Biochemist: The target is a MarR/EmrR family transcriptional regulator from Actinomycetes: MADQMSRSELSDELGRQLRTPFDQVLTDSNRLRIQAALHGLPQSGSIRFTALAKALGLSDGNLSAHLAVLAEVGYVSAEETYTGKRRTRWFSATAMGREAFEGHVQALRIIVDSAKLAERD

The starting binder is a nanobody, numbered sequentially rather than by an antibody scheme: QVQLVETGGGSVQAGDSLTLSCAASERLDPGYILGWYRQVPGKEREPVAALNGSNGRANYADSVEGRFTISRDNAKNTMYLRMSSLKPEDTAVYYCAAIRLLDSLGARTYWGQGTQVTVSS

Computed backbone of the complex, before any changes:
């Protein structure tokens, strides 16, 4: 009995966990990396556009498009500051974005933990 | 193409409850993110709650966490925002939204016309 179960089936609990769908906004690898970078800022801080693009190695157009989607779904917010005529945009994760990212990390952790169990055997 | 109509707004006293409804003109598949936003005159529209159709997860702004609940009834093509323990700071025009991610790194958002919620002390 144990041989049949171990060779042919996932546990009921692991099977249920693996069927939990992902957040379709954060399945995009670039949006995930953007949200992770904002999530990791100290004291829920903000970062200017050019610094974020440089840190992630994204083109200005690609970053701008992804930030627009993240802002549209409420996961990031933007602020503007001025020094004379110079305008600087700053981006931060919203509370909704932090909650969504944490949920997405939990879903990914299930997969990572499954790989660790397989390594033990 | 997708039309959204909010109902249920009105004037209430602090501590009261209200439920907003948002009826969609057609069935919205799980690829949509369904949301509620609110706006006070002179300020930017802010996200309040979102229900991600792909994973069924609800996310909330910090200011409403524990007081507001987003839900949906697929048979009626209607989503809801149940608001309890209302405060004067919850006074705003509330908008429902249906957001569809596009293959071209963008999103298409359909908005309702908005419904006024007024909370008196």
């Amino acid at each position: 009995m144990a041989d049949q179960m171990s060779r042919s089936e996932l546990s009921d609990e692991l099977g249920r966990q693996l069927r939990t769908p992902f957040d379709q906004v954060l399945t995009d690898s670039n949006r995930l990396r953007i949200q992770a970078a904002l999530h990791g800022l100290p004291q829920s801080g903000s970062i200017r556009f050019t610094a974020l693009a440089k840190a992630l190695g994204l083109s200005d157009g690609n970053l701008s498009a992804h930030l627009a989607v993240l802002a549209e779904v409420g996961y990031v917010s933007a602020e503007e500051t001025y020094t004379g005529k110079r305008r600087t945009r700053w981006f931060s994760a919203t509370a909704m974005g932090r909650e969504a990212f944490e949920g997405h990390v939990q879903a990914l952790r299930i997969i990572v933990d499954s790989a660790k169990l397989a390594e033990r055997d | 193409q997708v039309q959204l109509v909010e109902t249920g707004g009105g004037s209430v006293q602090a501590g009261d409850s209200l439920t907003l409804s948002c009826a969609a003109s057609e069935r919205l598949d799980p690829g949509y993110i369904l949301g509620w936003y609110r706006q006070v005159p002179g300020k930017e529209r802010e996200p309040v709650a979102a229900l991600n159709g792909s994973n069924g997860r609800a996310n909330y702004a910090d200011s409403v966490e524990g007081r507001f609940t987003i839900s949906r009834d697929n048979a009626k093509n209607t989503m809801y925002l149940r608001m309890s323990s209302l405060k004067p700071e919850d006074t705003a025009v509330y908008y429902c939204a249906a957001i569809r991610l596009l293959d071209s790194l963008g999103a298409r958002t359909y908005w309702g016309q908005g419904t006024q919620v007024t909370v008196s002390s």

Where do they meet?

Structural biologist: The site includes the target's loop from Pro21 to Gln24, neighbouring Val25, and a helical stretch carrying His66, Val69, Glu72 and Val73, followed by Gly74 and Tyr75. All structures and binding effects here are computed, not measured.

Biochemist: What does swapping the binder's leucine 101 to glutamine do? That CDR3 leucine rests against the target's Gln24 and Val25.

Structural biologist: The design comes out far behind the start in the prediction, with no reliable placement on the target. A polar amide is probably a poor substitute for a greasy side chain beside Val25.

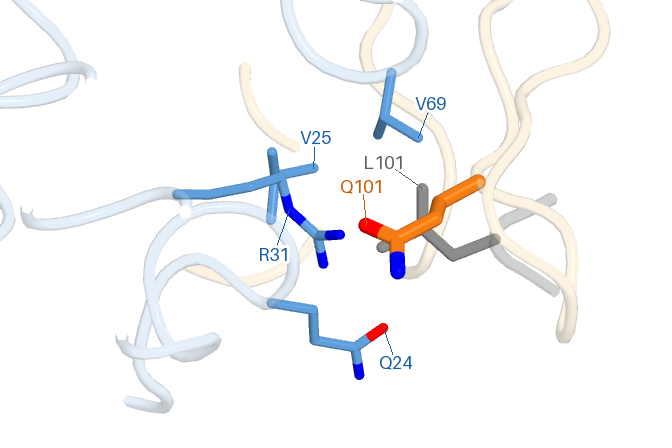
Leucine 101 to glutamine near target Gln24, Val25, Arg31 and Val69, with the old side chain gray, the new one orange and target residues blue. Dashes in these pictures mark polar contacts in a single prediction; the description keeps to bonds found in a majority of the models.

Biochemist: Suppose that swap comes with asparagine 55 to valine, in CDR2, where the asparagine only grazes target Pro21, Phe22 and Asp23.

Structural biologist: Again the prediction puts it far behind, and its position is uncertain. Gln101 alone does that, so we learn little about Val55.

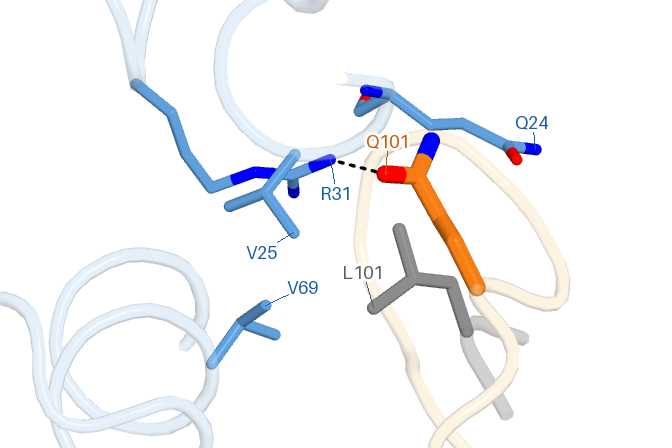
Leucine 101 to glutamine, with target Gln24, Val25, Arg31 and Val69.

Biochemist: And isoleucine 33 to leucine? This CDR1 residue lies against the target's Gln24, Val25 and Val73.

Structural biologist: That comes out far behind too. Leucine keeps only Val73. The two residues are equally large but branch differently, so shape seems to matter as well as greasiness.

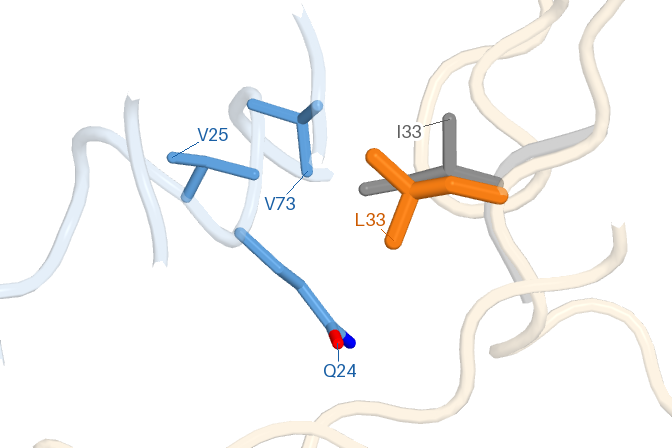
Isoleucine 33 to leucine, with target Gln24, Val25 and Val73.

Biochemist: In CDR2, asparagine 52 hydrogen-bonds to target Asp23 and Gln24. What about asparagine 52 to glutamine?

Structural biologist: It comes out ahead in the prediction and becomes the best design so far. Gln52 bonds to the target's Asp23, Tyr75 and Gln24 backbone, and packs against Asp23. The extra methylene probably lets the amide span the loop and Tyr75. The binder's Asn55 gains a bond to the Pro21 backbone, although its Ser54 loses backbone bonds and Ile33 leaves Val73.

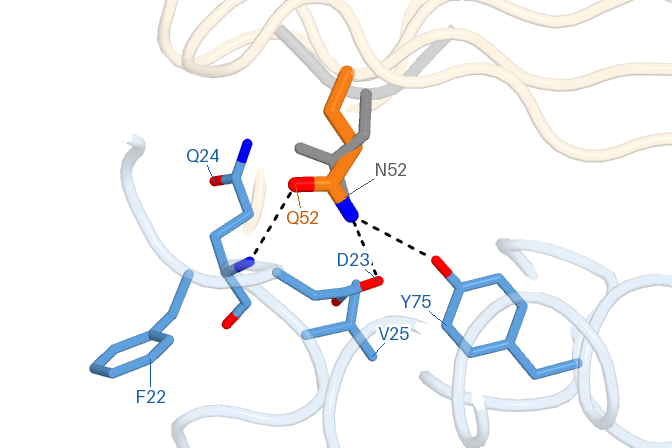
Asparagine 52 to glutamine, with target Phe22, Asp23, Gln24, Val25 and Tyr75.

Biochemist: On top of that, take serine 54 to isoleucine, alanine 58 to serine and leucine 105 to glycine. In CDR2, Ser54 now skims target Pro21, Phe22 and Gln24, and Ala58 skims Glu99. Leu105, in CDR3, leans on target Ala65 and His66.

Structural biologist: The prediction places this ahead, so all three swaps carry forward. Ile54 packs against the target's Gln24, Ser58 makes no lasting contact, and the Gly105 backbone hydrogen-bonds to target Arg31 and His66. Losing the side chain may let CDR3 approach more closely, but no swap can take the credit alone. The binder's Asn55 also shifts its bond to the Phe22 backbone.

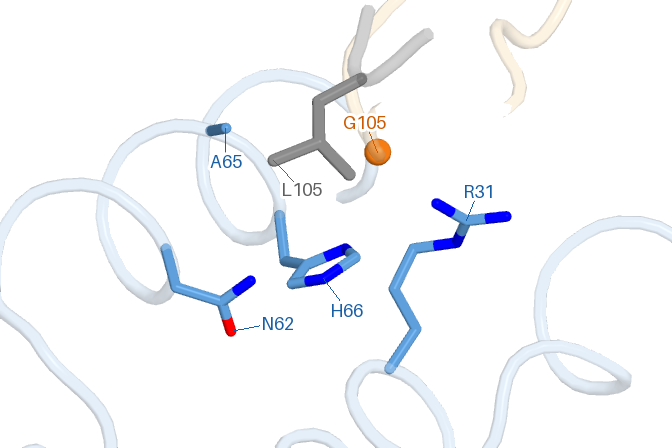
Leucine 105 to glycine, with target Arg31, Asn62, Ala65 and His66.

Biochemist: What about glycine 31 to serine with glutamine 52 to asparagine? Gly31, in CDR1, bonds through its backbone to target Gln24, while Gln52 engages Asp23, Gln24 and Tyr75.

Structural biologist: The pair comes out far behind the best design so far, without a dependable predicted arrangement. Shortening residue 52 probably forfeits Tyr75, and serine's share is unclear.

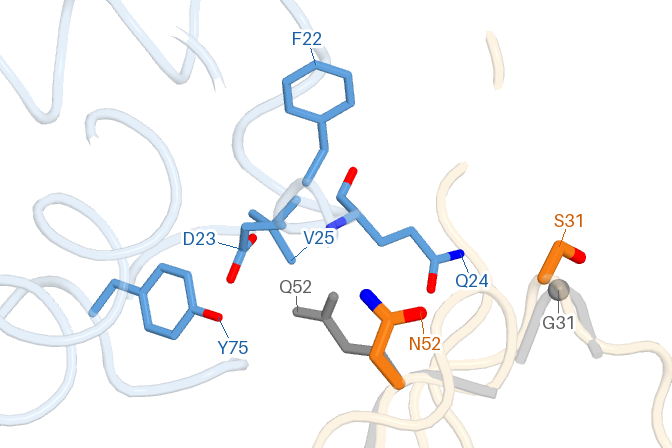
Glutamine 52 to asparagine and glycine 31 to serine, overlaid on the earlier design's pose, with target Phe22, Asp23, Gln24, Val25 and Tyr75.

Biochemist: The binder's Asn55 sits against target Pro21 and bonds to the Phe22 backbone. How does asparagine 55 to histidine fare?

Structural biologist: Behind in the prediction. Histidine only brushes Pro21 and loses the backbone bond. Despite some gains elsewhere, the binder's Ile33 and Ile54 slip off Gln24, and its Asn59 loses a bond to Tyr75. The ring may fit this loop less well than a small amide.

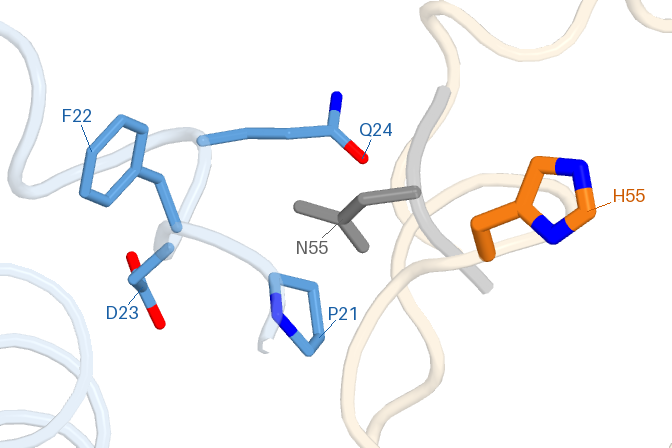
Asparagine 55 to histidine, with target Pro21, Phe22, Asp23 and Gln24.

Biochemist: Consider glycine 53 to tyrosine with glycine 105 to methionine. Gly53, in CDR2, hardly meets target Gln24, and Gly105 bonds to Arg31 and His66.

Structural biologist: This design comes out far behind, and the prediction cannot settle where it sits. Added bulk may crowd the interface, though the starting design accommodates leucine at 105, and neither swap is isolated.

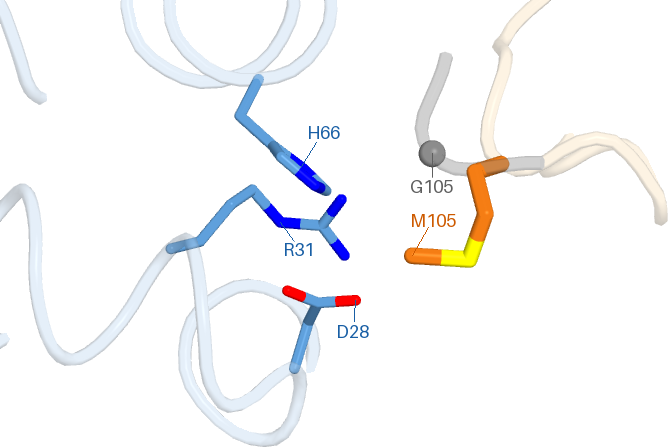
Glycine 105 to methionine, overlaid on the earlier design's pose, with target Asp28, Arg31 and His66.

Biochemist: And isoleucine 33 to valine with leucine 101 to arginine? Both old residues touch target Gln24, and Leu101 also touches Val25.

Structural biologist: They come out far behind, with no trustworthy predicted complex. A charge beside Val25 would plausibly suit it no better than glutamine does, though the smaller Val33 may also contribute.

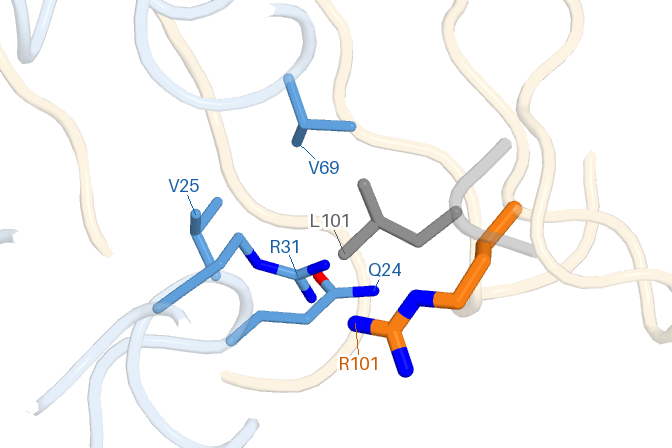
Leucine 101 to arginine, overlaid on the earlier design's pose, with target Gln24, Val25, Arg31 and Val69.

Biochemist: What about glutamine 52 to threonine alone, at the residue linking the target's Asp23, Gln24 and Tyr75?

Structural biologist: The prediction leaves it far behind. Threonine holds Asp23 and the Gln24 backbone but misses Tyr75, which again suggests that reach matters. The binder's Ile54 and Asn55 also lose their hold on the loop, and new contacts elsewhere apparently do not compensate.

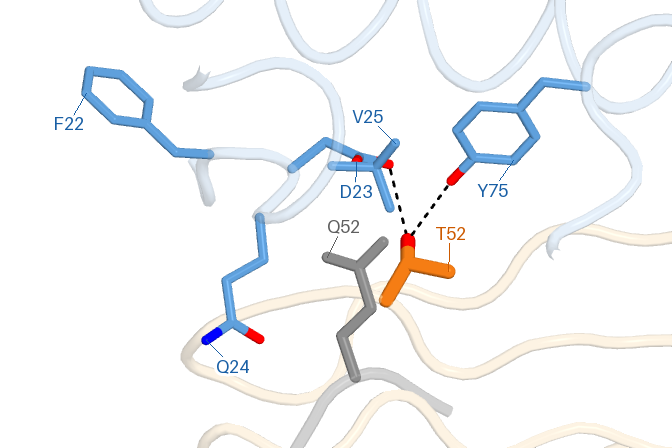
Glutamine 52 to threonine, with target Phe22, Asp23, Gln24, Val25 and Tyr75.

Biochemist: Then take glutamine 52 to lysine, at that same link, with leucine 101 to asparagine, where leucine meets target Gln24 and Val25.

Structural biologist: That comes out far behind, with no clear predicted placement. Lysine has length and could pair with Asp23, but unlike an amide it cannot accept hydrogen bonds. The polar Asn101 could equally be responsible.

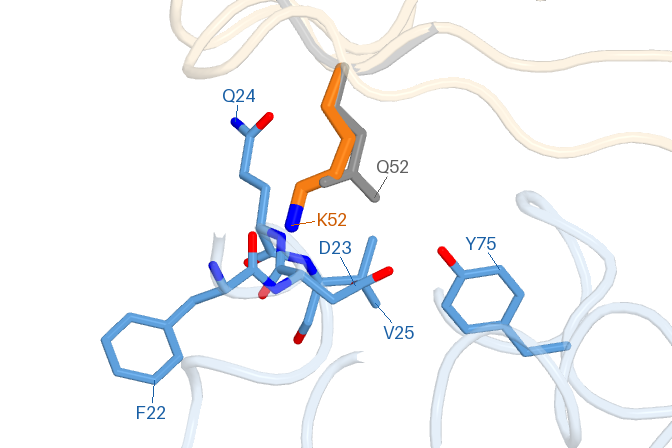
Glutamine 52 to lysine, overlaid on the earlier design's pose, with target Phe22, Asp23, Gln24, Val25 and Tyr75.

Biochemist: How about glutamine 52 to asparagine with isoleucine 54 to asparagine? Both old residues pack against target Gln24, and Gln52 also bonds to Asp23 and Tyr75.

Structural biologist: Far behind in the prediction. Asn52 bonds to Asp23 and Gln24, and Asn54 touches Pro21 and Gln24. However, the binder's residues 52 and 59 both lose Tyr75, and Asn55 loses Phe22. That fits the need for reach at 52, without clearing Asn54.

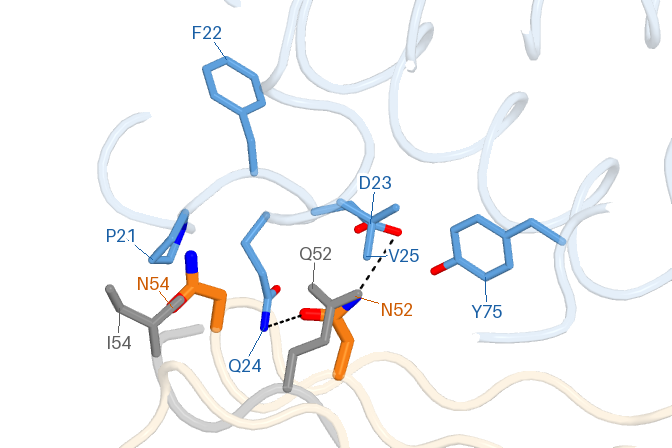
Glutamine 52 to asparagine and isoleucine 54 to asparagine, with target Pro21, Phe22, Asp23, Gln24, Val25 and Tyr75.

Biochemist: Suppose isoleucine 54 to asparagine comes with glycine 105 to leucine and alanine 107 to proline. Ile54 lies on target Gln24, Gly105 bonds to Arg31 and His66, and Ala107, in CDR3, grazes Val69.

Structural biologist: Together they come out far behind. Asn54 moves to Pro21 and the Phe22 backbone, neither Leu105 nor Pro107 keeps a stable contact, and the binder's Gly31 loses Gln24. Proline may distort CDR3, but the three effects cannot be separated.

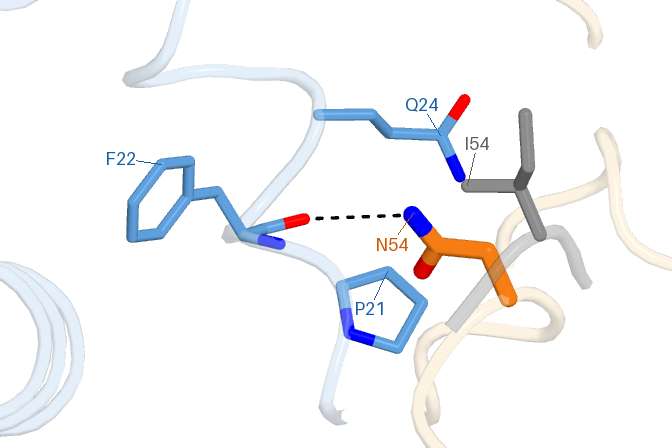
Isoleucine 54 to asparagine, with target Pro21, Phe22 and Gln24.

Biochemist: And isoleucine 99 to methionine with alanine 107 to arginine? These CDR3 residues only brush the target, Ile99 at Glu72 and Val73, and Ala107 at Val69.

Structural biologist: This comes out ahead in the prediction and becomes the best design so far. Met99 packs against Glu72 and Val73, while Arg107 lies along Ala68 and Val69 and forms a salt bridge with Glu72. The longer side chains probably close gaps against the helix, though their separate contributions are unknown. The backbones of the binder's Gly53 and Ile54 also gain bonds to Gln24.

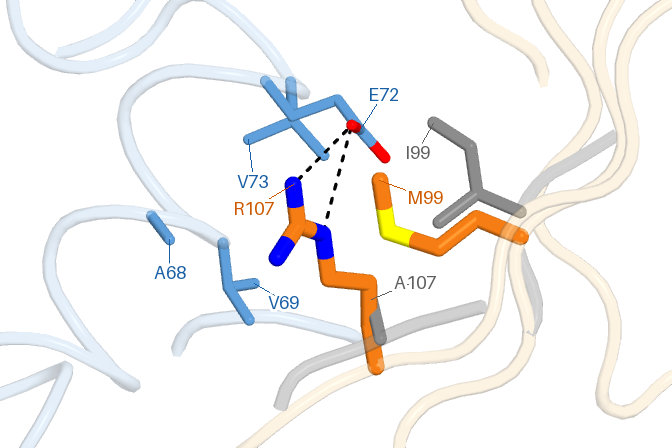
Alanine 107 to arginine and isoleucine 99 to methionine, with target Ala68, Val69, Glu72 and Val73.

Biochemist: From there, what about leucine 101 to glutamine with threonine 109 to asparagine? Leu101 now touches target Gln24, Val25 and Val69, while Thr109, also in CDR3, packs against and bonds to Glu72.

Structural biologist: The design comes out far behind, lacking a convincing predicted position. That matches Gln101 on its own, so the effect of Asn109 remains open.

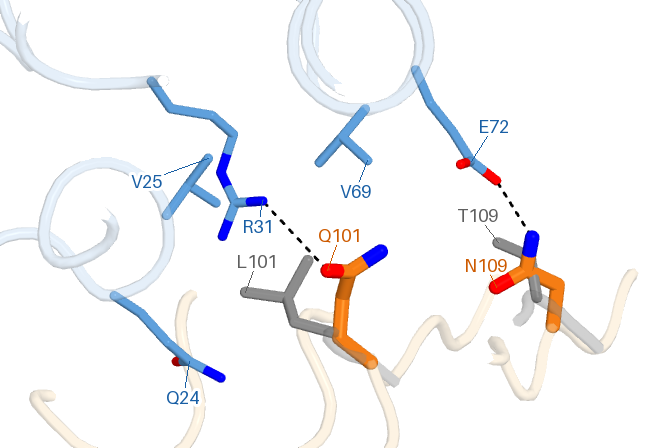
Leucine 101 to glutamine and threonine 109 to asparagine, with target Gln24, Val25, Arg31, Val69 and Glu72.

Biochemist: Which design is best overall?

Structural biologist: The one carrying Gln52, Ile54, Ser58, Met99, Gly105 and Arg107. It comes out far ahead of the start, with a confidently predicted interface: QVQLVETGGGSVQAGDSLTLSCAASERLDPGYILGWYRQVPGKEREPVAALQGINGRSNYADSVEGRFTISRDNAKNTMYLRMSSLKPEDTAVYYCAAMRLLDSGGRRTYWGQGTQVTVSS

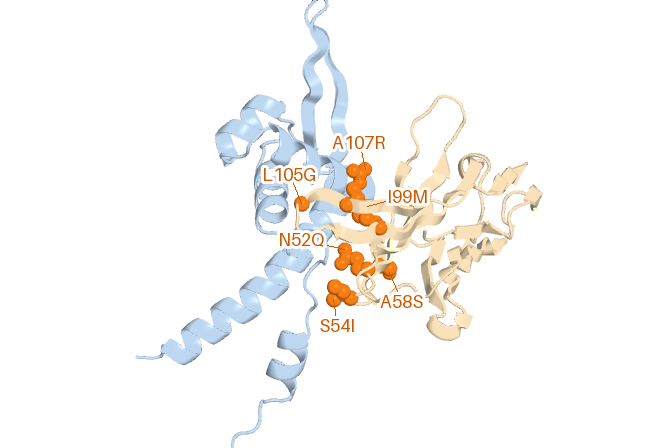
The whole final complex, with the target pale blue, the binder pale orange and side chains that differ from the start as orange spheres.

Biochemist: So what does this target want from a binder?

Structural biologist: The predictions favor a close fit around the target's Gln24, with the binder's Ile33 and Leu101 supplying nonpolar packing and Gly31, Gly53 and Ile54 supplying backbone bonds. They favor glutamine at binder position 52, spanning target Asp23 and Tyr75, and a small amide at 55 against the loop backbone. Along the target's helix, they favor Met99 with Arg107, combining packing with a positive charge for Glu72, which Thr109 also bonds. Gly105 offers its backbone to target Arg31 and His66, though support for it, as for Ile54, comes only from combined swaps.

They argue against polar or charged residues at binder position 101, shorter side chains at 52, leucine at 33 and histidine at 55.